Scientist: The target is Protein SLM4 from Cyberlindnera fabianii: MVMLVARNFDDLLRQGLTPVPTTSKIVHALTITQPSGTPLSTVTQANDTHSLTKVKMYALVAVRQGISEEVSRLEIEDKDVYCCLVPGTQLGVVAVCEKGYPQGIIIKRMRNLRENLTELKKFEIDEEYGDGY

The starting design, our first baseline, is this 94-residue minibinder: DSKKIKKLLKKLDSLISKAKKFFKKHIKPKFGISDEEVDDFFSILGSYLKNLIKKNAGRKITLNFIIKEFKEIMKSFVSPGDVDDLFSKLKFFQ

Predicted starting complex, target first:
């Protein structure tokens, strides 16, 4: 069950990594995180140099900025970091984008992911009791 | 005031530098993380806290507010005991 669930989230998140013809800029990573910044699922570009620790840190500061169902944006260092809340959960969807990535595209993709992730509530766990992957 | 913000940013730079040195010496060995990962962690943290200071320039922002946010972020990444140990070593008015 847990492996099948993680595989399904990865497939959904990968849609947001698809290249766009209007720019060479990329989405480095997409992740689904708990309020603590602990990831449930993370996908990255092939050969991306961002460690999971680095992605976790970007996600944490984006959530700390303030999270709501509306997609918000944080400019930090050389990245644009977008996040939104999955409705009915405490989970955030976070995208780590190259600075200047087209806002309209990533916001639309995150809205679609948010809508497609309606089953996340089944798999939300308390960090104090989470001993599964 | 611009002068107050510049003073807070300078104090934050000092706090980040001291915290990074402490982290590399006393905490990094416990977690098996690289110097590069520590550098990235504090770079991102520092940038976020600087943005927080700048965004709140027209409000009553204090060093204590910045330290509180710093501490809360650290708790999400390392154990609370290690956070407490770090901040006990940084008690000199940061």
């Amino acid at each position: 069950m847990v492996m099948l669930v993680a595989r399904n989230f990865d497939d959904l998140l990968r849609q947001g990594l698809t290249p766009v013809p209007t720019t060479s800029k990329i989405v480095h990573a997409l992740t689904i995180t708990q309020p603590s910044g602990t990831p449930l699922s993370t996908v990255t570009q092939a050969n991306d140099t961002h460690s999971l620790t680095k992605v976790k840190m970007y996600a944490l500061v984006a959530v700390r900025q303030g999270i709501s169902e509306e997609v918000s944006r944080l400019e930090i260092e050389d990245k644009d970091v977008y996040c939104c809340l999955v409705p009915g959960t405490q989970l955030g969807v976070v995208a780590v984008c190259e600075k200047g990535y087209p806002q309209g595209i990533i916001i639309k993709r995150m809205r679609n992911l948010r809508e497609n992730l309606t089953e996340l509530k089944k798999f939300e766990i308390d960090e104090e009791y989470g001993d599964g992957y | 005031d611009s002068k107050k913000i510049k003073k807070l940013l300078k104090k934050l730079d000092s706090l980040i530098s001291k915290a990074k040195k402490f982290f590399k010496k006393h905490i990094k060995p416990k977690f098996g993380i690289s110097d590069e990962e520590v550098d990235d962690f504090f770079s991102i943290l520092g940038s976020y806290l600087k943005n927080l200071i700048k965004k709140n320039a027209g409000r009553k922002i204090t060093l204590n507010f910045i330290i509180k946010e710093f501490k809360e972020i650290m708790k999400s990444f390392v154990s609370p005991g290690d956070v407490d140990d770090l901040f006990s070593k940084l008690k000199f008015f940061q």

Where do they meet?

Colleague: The binder's second and third helices lie against a target helix running from T53 to Q65, with hydrophobic M57, L60 and V61 flanked by K54, K56 and R64. Target residues 74 to 77 and loop residues S36, T38 and S51 border the site. Every structure and binding verdict here comes from computation rather than experiment.

Scientist: What happens with F41->W, I44->R and E69->R?

Colleague: The modelled interface deteriorates sharply, and no reliable pose emerges. In the baseline, helix 2 residues F41 and I44 cover target M57, while E69 on helix 3 forms a salt bridge with target R64. Arginines plausibly put charge on the hydrophobic patch and repel R64.

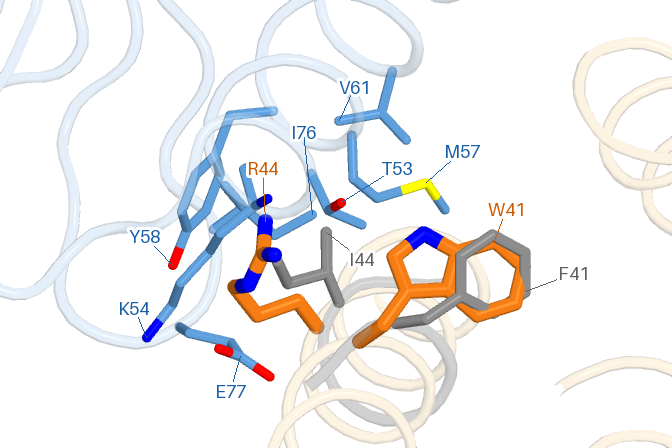
I44->R and F41->W overlaid on the baseline pose near target M57 and Y58, with old side chains gray, new ones orange and target residues blue. In every panel, a dashed line is a polar contact in that particular model; the text goes by what most predictions agree on, which may be fewer bonds.

Scientist: And E37->S, F41->Y and I44->Y?

Colleague: This is a far poorer predicted binder, again without a trustworthy pose. E37, on helix 2, only grazes the target, so I suspect the tyrosines fit badly around target M57.

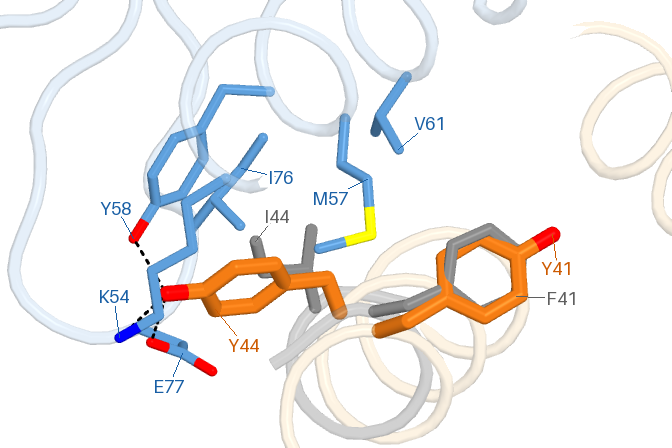
I44->Y and F41->Y near target K54, M57 and Y58.

Scientist: How about D40->N, L45->A, N51->D and E69->Y?

Colleague: They are predicted to weaken binding greatly, leaving the pose uncertain. The original residues touch target K54, M57, the E75 backbone and R64, respectively. Aspartate cannot donate a hydrogen bond as N51 can, but any of the four could matter.

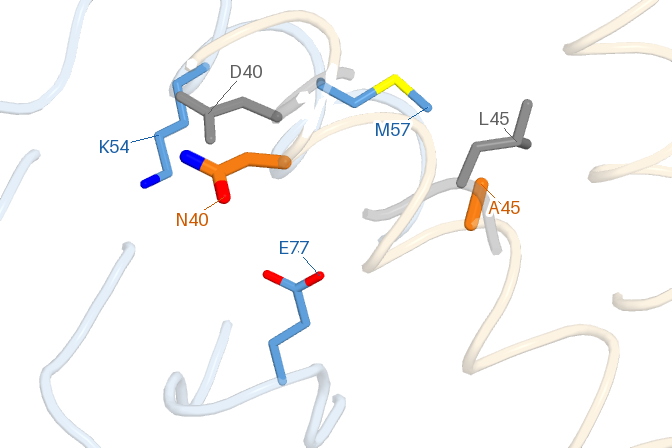
D40->N and L45->A overlaid on the baseline pose near target K54 and M57.

Scientist: What about E37->Q with L45->N?

Colleague: Predicted binding hardly changes. Position 37 stays marginal, and N45 gives up packing on target M57, while binder E69 loses its salt bridge. Neither contact seems essential here.

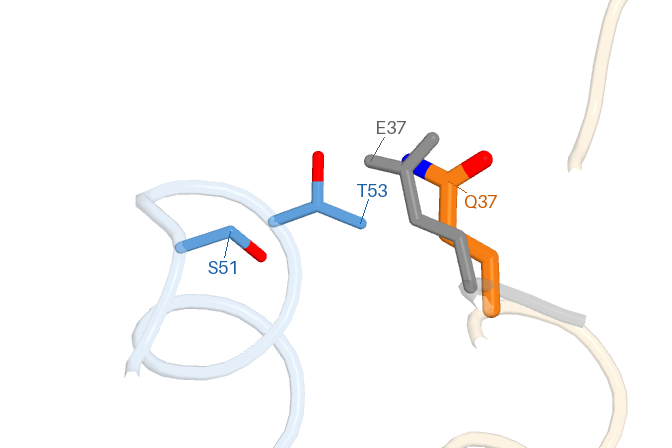
E37->Q beside target S51 and T53.

Scientist: And F41->I, K55->Q and K89->E?

Colleague: The modelled interface improves greatly, and this becomes the baseline. I41 packs against target T53 as well as M57, so a compact, branched side chain may fit better than the ring. Q55, on helix 2, only brushes target Q65, where lysine made a hydrogen bond, and position 89 on helix 4 makes no lasting contact. No mutation can be credited alone.

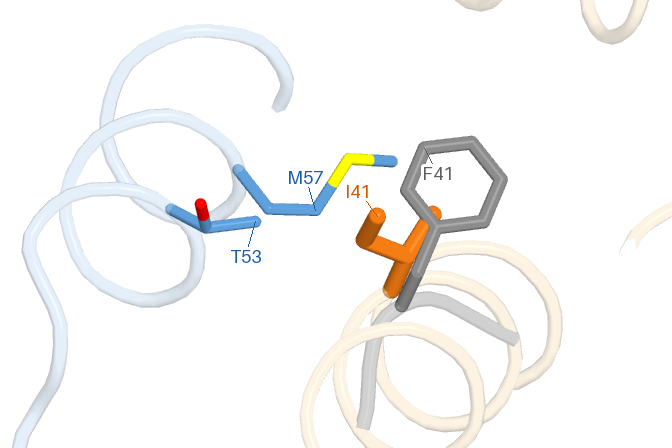
F41->I beside target T53 and M57.

Scientist: What do L45->Y, E69->D and S76->F do?

Colleague: They are predicted to diminish binding severely. Y45 hardly reaches target M57, and D69 keeps the salt bridge. F76, on helix 3, reaches the target's S36 to T38 loop but loses serine's backbone hydrogen bond to target K56. Binder D40 and S47 also lose their polar links to target K54 and E77, perhaps because helix 2 is nudged.

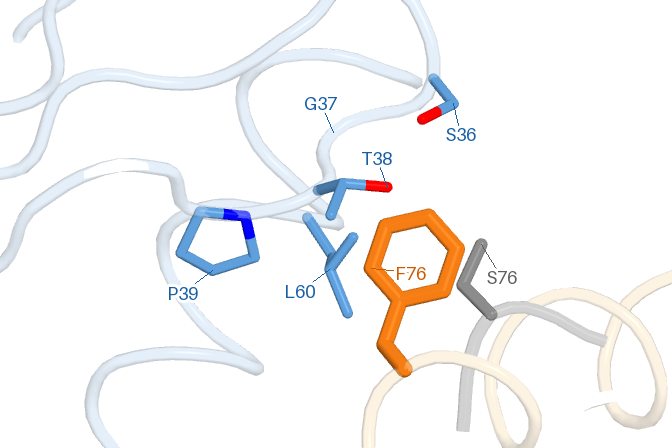
S76->F near target S36, G37, T38 and L60.

Scientist: How do E37->T, D40->N, I41->V and I44->N fare?

Colleague: The mutant is a much poorer predicted binder. Its pose shifts, moving N44 from target M57, Y58 and V61 to L60 and R64, and breaking the hydrogen bonds from binder S43 and S47 to target E77. A polar residue at 44 may fail to anchor the helix.

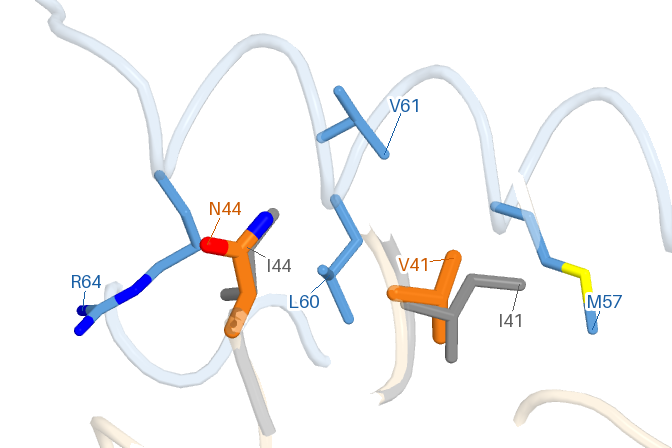
I44->N and I41->V near target M57, L60, V61 and R64, with the old binder overlaid on the new pose.

Scientist: And I33->Y with Y48->W?

Colleague: The pair is predicted to strengthen binding, and both enter the baseline. W48, on helix 2, keeps tyrosine's packing on target V61 and R64, adds I76 and hydrogen-bonds to Q65. Its broad ring and NH donor seem suited to this partly polar surface. Loop residue Y33 makes no steady contact, so tryptophan is the likelier cause.

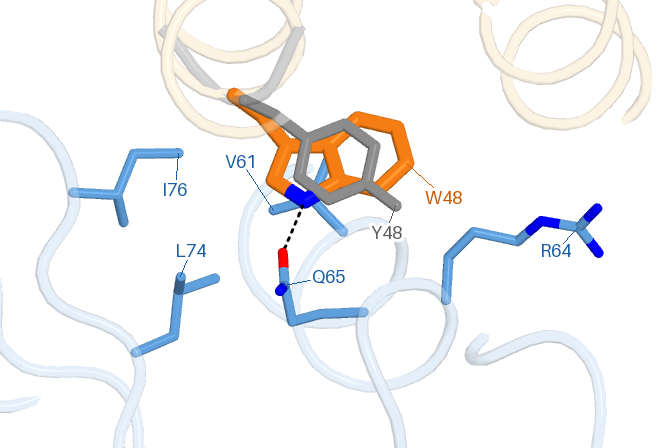
Y48->W among target V61, R64, Q65 and I76.

Scientist: What of S2->K, K60->E and K68->E?

Colleague: The modelled interface is about as good as before. Positions 2, on helix 1, and 60, in a loop, make no stable contact. E68 removes a helix 3 positive charge near target R64 but gains no partner.

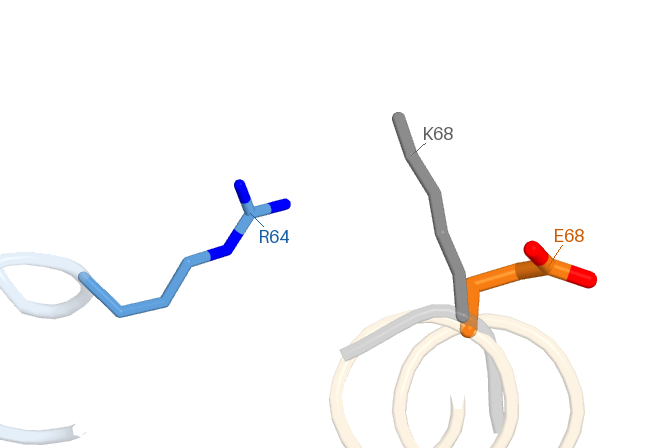
K68->E near target R64.

Scientist: And I41->M, I44->R, S47->H and S76->W?

Colleague: Predicted binding weakens drastically, with no dependable pose. Arginine again replaces the isoleucine on target M57 and Y58. Larger residues also replace serines that hydrogen-bond to target E77 and K56, so both charge and crowding could contribute.

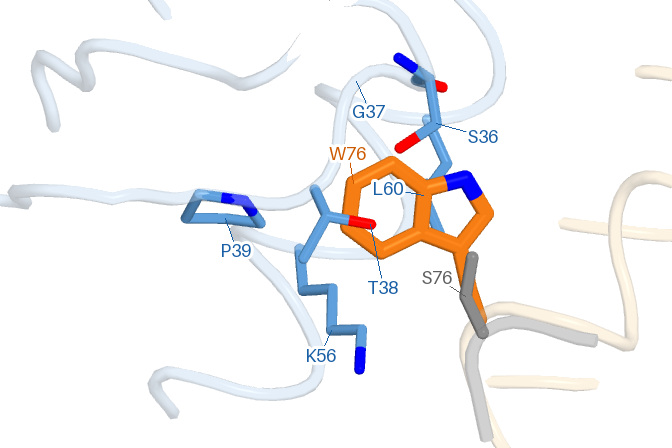
S76->W overlaid on the baseline pose near target S36, T38, K56 and L60.

Scientist: How about E37->Y, D40->G and E72->F?

Colleague: The modelled interface deteriorates badly. Y37 trades target T53 for H50, and F72 on helix 3 packs on target R64 as glutamate did. G40 loses the salt bridge to target K54, and glycine may also loosen helix 2.

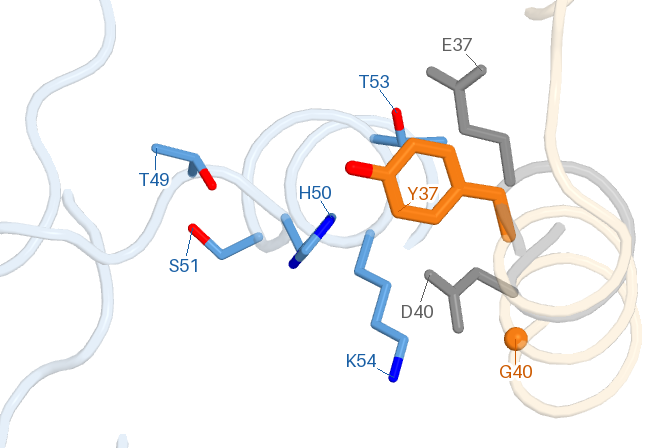
E37->Y and D40->G near target H50, T53 and K54.

Scientist: What happens with D40->Y, I41->N and S43->H?

Colleague: Predicted binding holds level. Y40 loses the salt bridge but hydrogen-bonds to target H50 and Y58, while binder E36 pairs with target K54. N41 hydrogen-bonds to target T53 and still touches M57, and H43 keeps the bond to target E77. The new contacts apparently compensate.

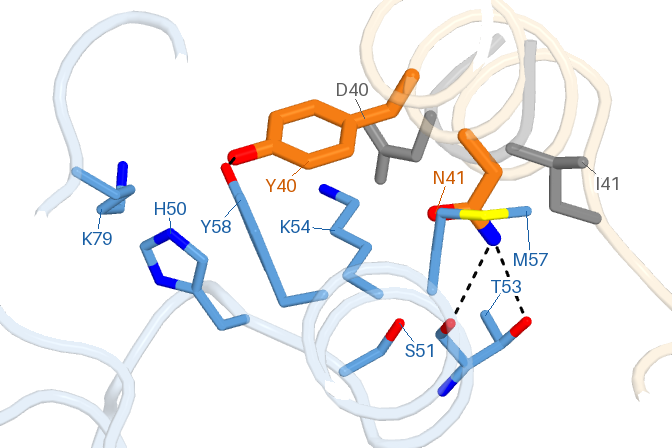
D40->Y and I41->N near target H50, T53, K54, M57 and Y58.

Scientist: And K7->R with S76->Q?

Colleague: This is an equally good predicted binder, so the baseline stays. R7, on helix 1, has no steady contact. Q76 keeps serine's contacts and adds hydrogen bonds to target S36 and T38, whose benefit may be offset by displacing water.

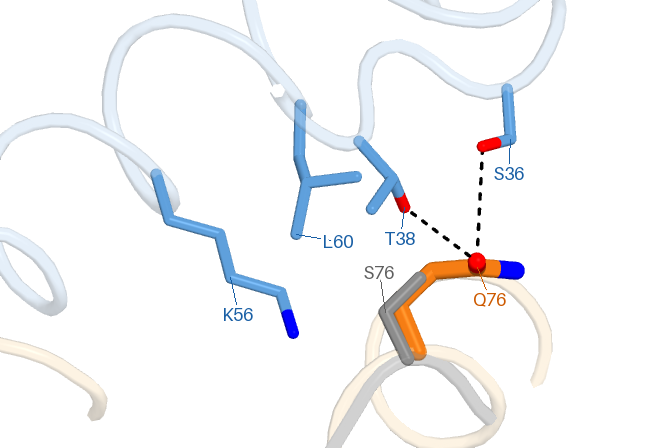
S76->Q near target S36, T38, K56 and L60.

Scientist: What about E37->R, Q55->F and K68->Q?

Colleague: They are predicted to diminish binding greatly. R37 still hydrogen-bonds to target T53, but F55 loses the bond that Q55 makes to target Q65 in this baseline, and Q68 has no partner. Binder D40 loses its salt bridge, possibly because arginine adds positive charge near target K54.

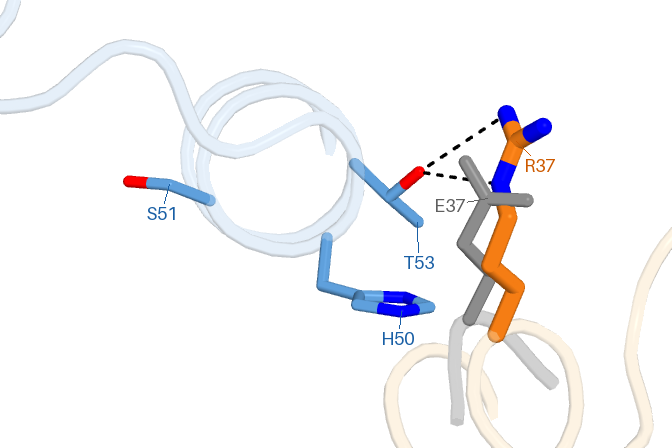
E37->R near target H50, S51 and T53.

Scientist: And E37->N with E69->Y?

Colleague: The modelled interface is essentially unchanged. N37 touches target T53 without the hydrogen bond. Y69 gives up the salt bridge to target R64, but binder E72 takes it over, which may cushion the loss.

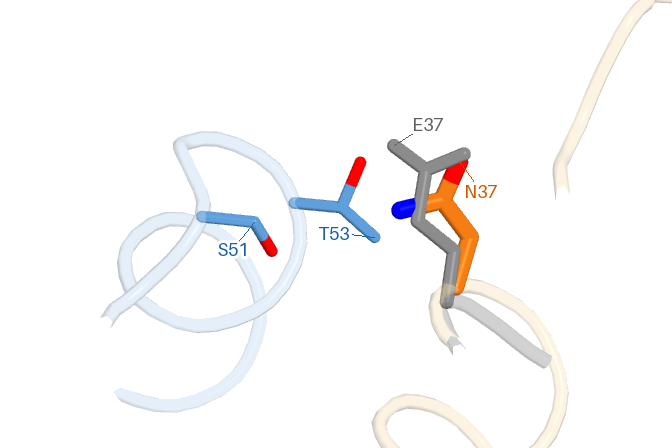
E37->N beside target S51 and T53.

Scientist: How do L45->F, L52->A, E69->R and E72->D fare?

Colleague: They give a far poorer predicted binder. F45 only skims target M57, A52 on helix 2 loses a faint touch on target Q65, and D72 replaces position 69 as the partner of target R64. Binder D40 loses its salt bridge, but these contacts don't clearly explain so large a drop.

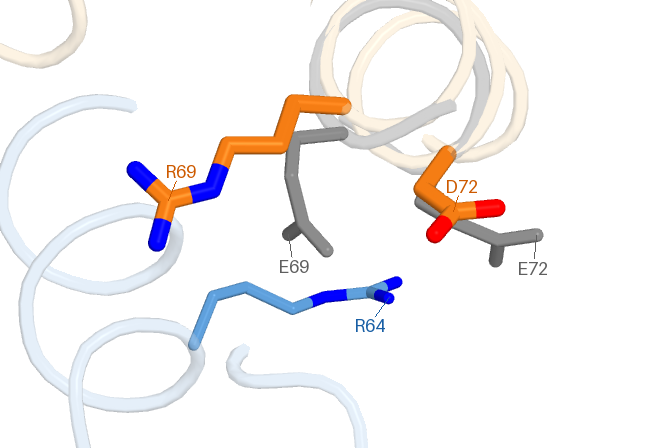
E72->D and E69->R near target R64.

Scientist: What about E69->R, S76->F and F77->N?

Colleague: Predicted binding stays about the same. R69 loses the salt bridge, and N77 on helix 3 retains little of phenylalanine's packing on target K56, M57 and L60. F76 may compensate by covering target S36, L60 and R64, this time keeping the backbone bond. So neither R69 nor F76 is always harmful.

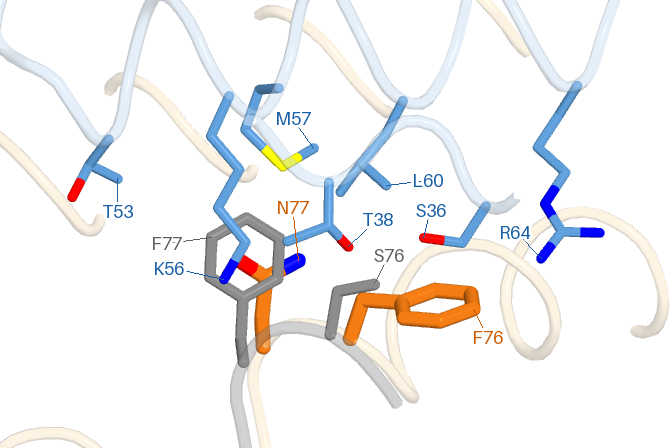
S76->F and F77->N near target S36, K56, M57 and L60.

Scientist: And G32->D, E37->D, S76->Q and F77->L?

Colleague: These are predicted to boost binding, and all four are kept. Loop residue D32 makes no steady contact, while D37 moves its hydrogen bond from target T53 to S51. Q76 again bonds to target S36 and T38, and L77 preserves the packing on target K56, M57 and L60. Binder Y33 and I44 gain contacts with target T53 and V61, respectively. Q76 brought no gain earlier, so the other mutations or the combination probably matter.

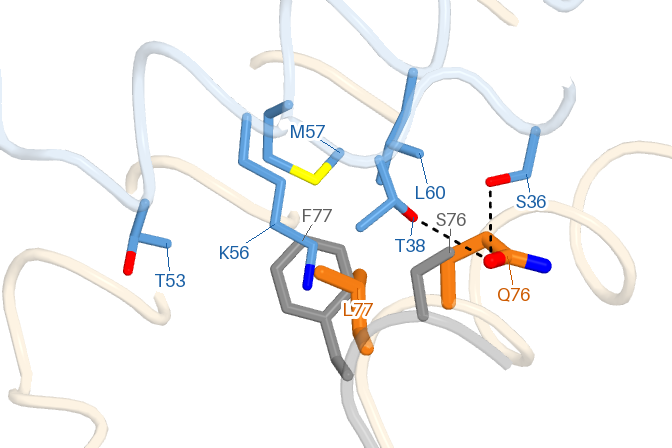
S76->Q and F77->L near target S36, T38, K56, M57 and L60.

Scientist: Which design comes out best overall?

Colleague: That one, a far better predicted binder than the start, with a confidently modelled interface: DSKKIKKLLKKLDSLISKAKKFFKKHIKPKFDYSDEDVDDIFSILGSWLKNLIKQNAGRKITLNFIIKEFKEIMKQLVSPGDVDDLFSELKFFQ

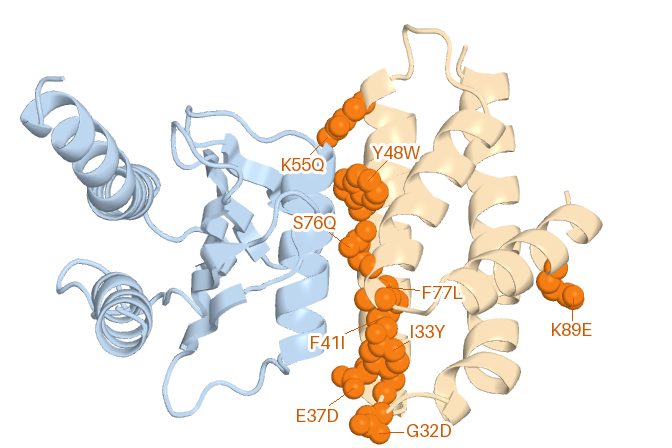
The final complex, with the target pale blue, the binder pale orange and side chains that differ from the start as orange spheres.

Scientist: So what does this target want from a binder?

Colleague: The predictions favor aliphatic side chains at binder positions 41, 44, 73 and 77 over target M57, L60 and V61, with tryptophan at 48 against V61, R64 and Q65. Around that core they favor hydrogen bonds from binder 43 and 47 to target E77, 51 to the E75 backbone, and 55 to Q65. Acidic residues suit binder 37 and 40, near target K54, and 69 or 72, near R64, though individual salt bridges are dispensable. Glutamine at binder 76 reaches the target loop.

Above all, avoid replacing binder I44, since arginine, tyrosine and asparagine there each accompany large predicted losses. Be wary too of tryptophan or tyrosine at 41, glycine at 40 and arginine at 37. All of these appear alongside other mutations, so the individual blame remains an inference.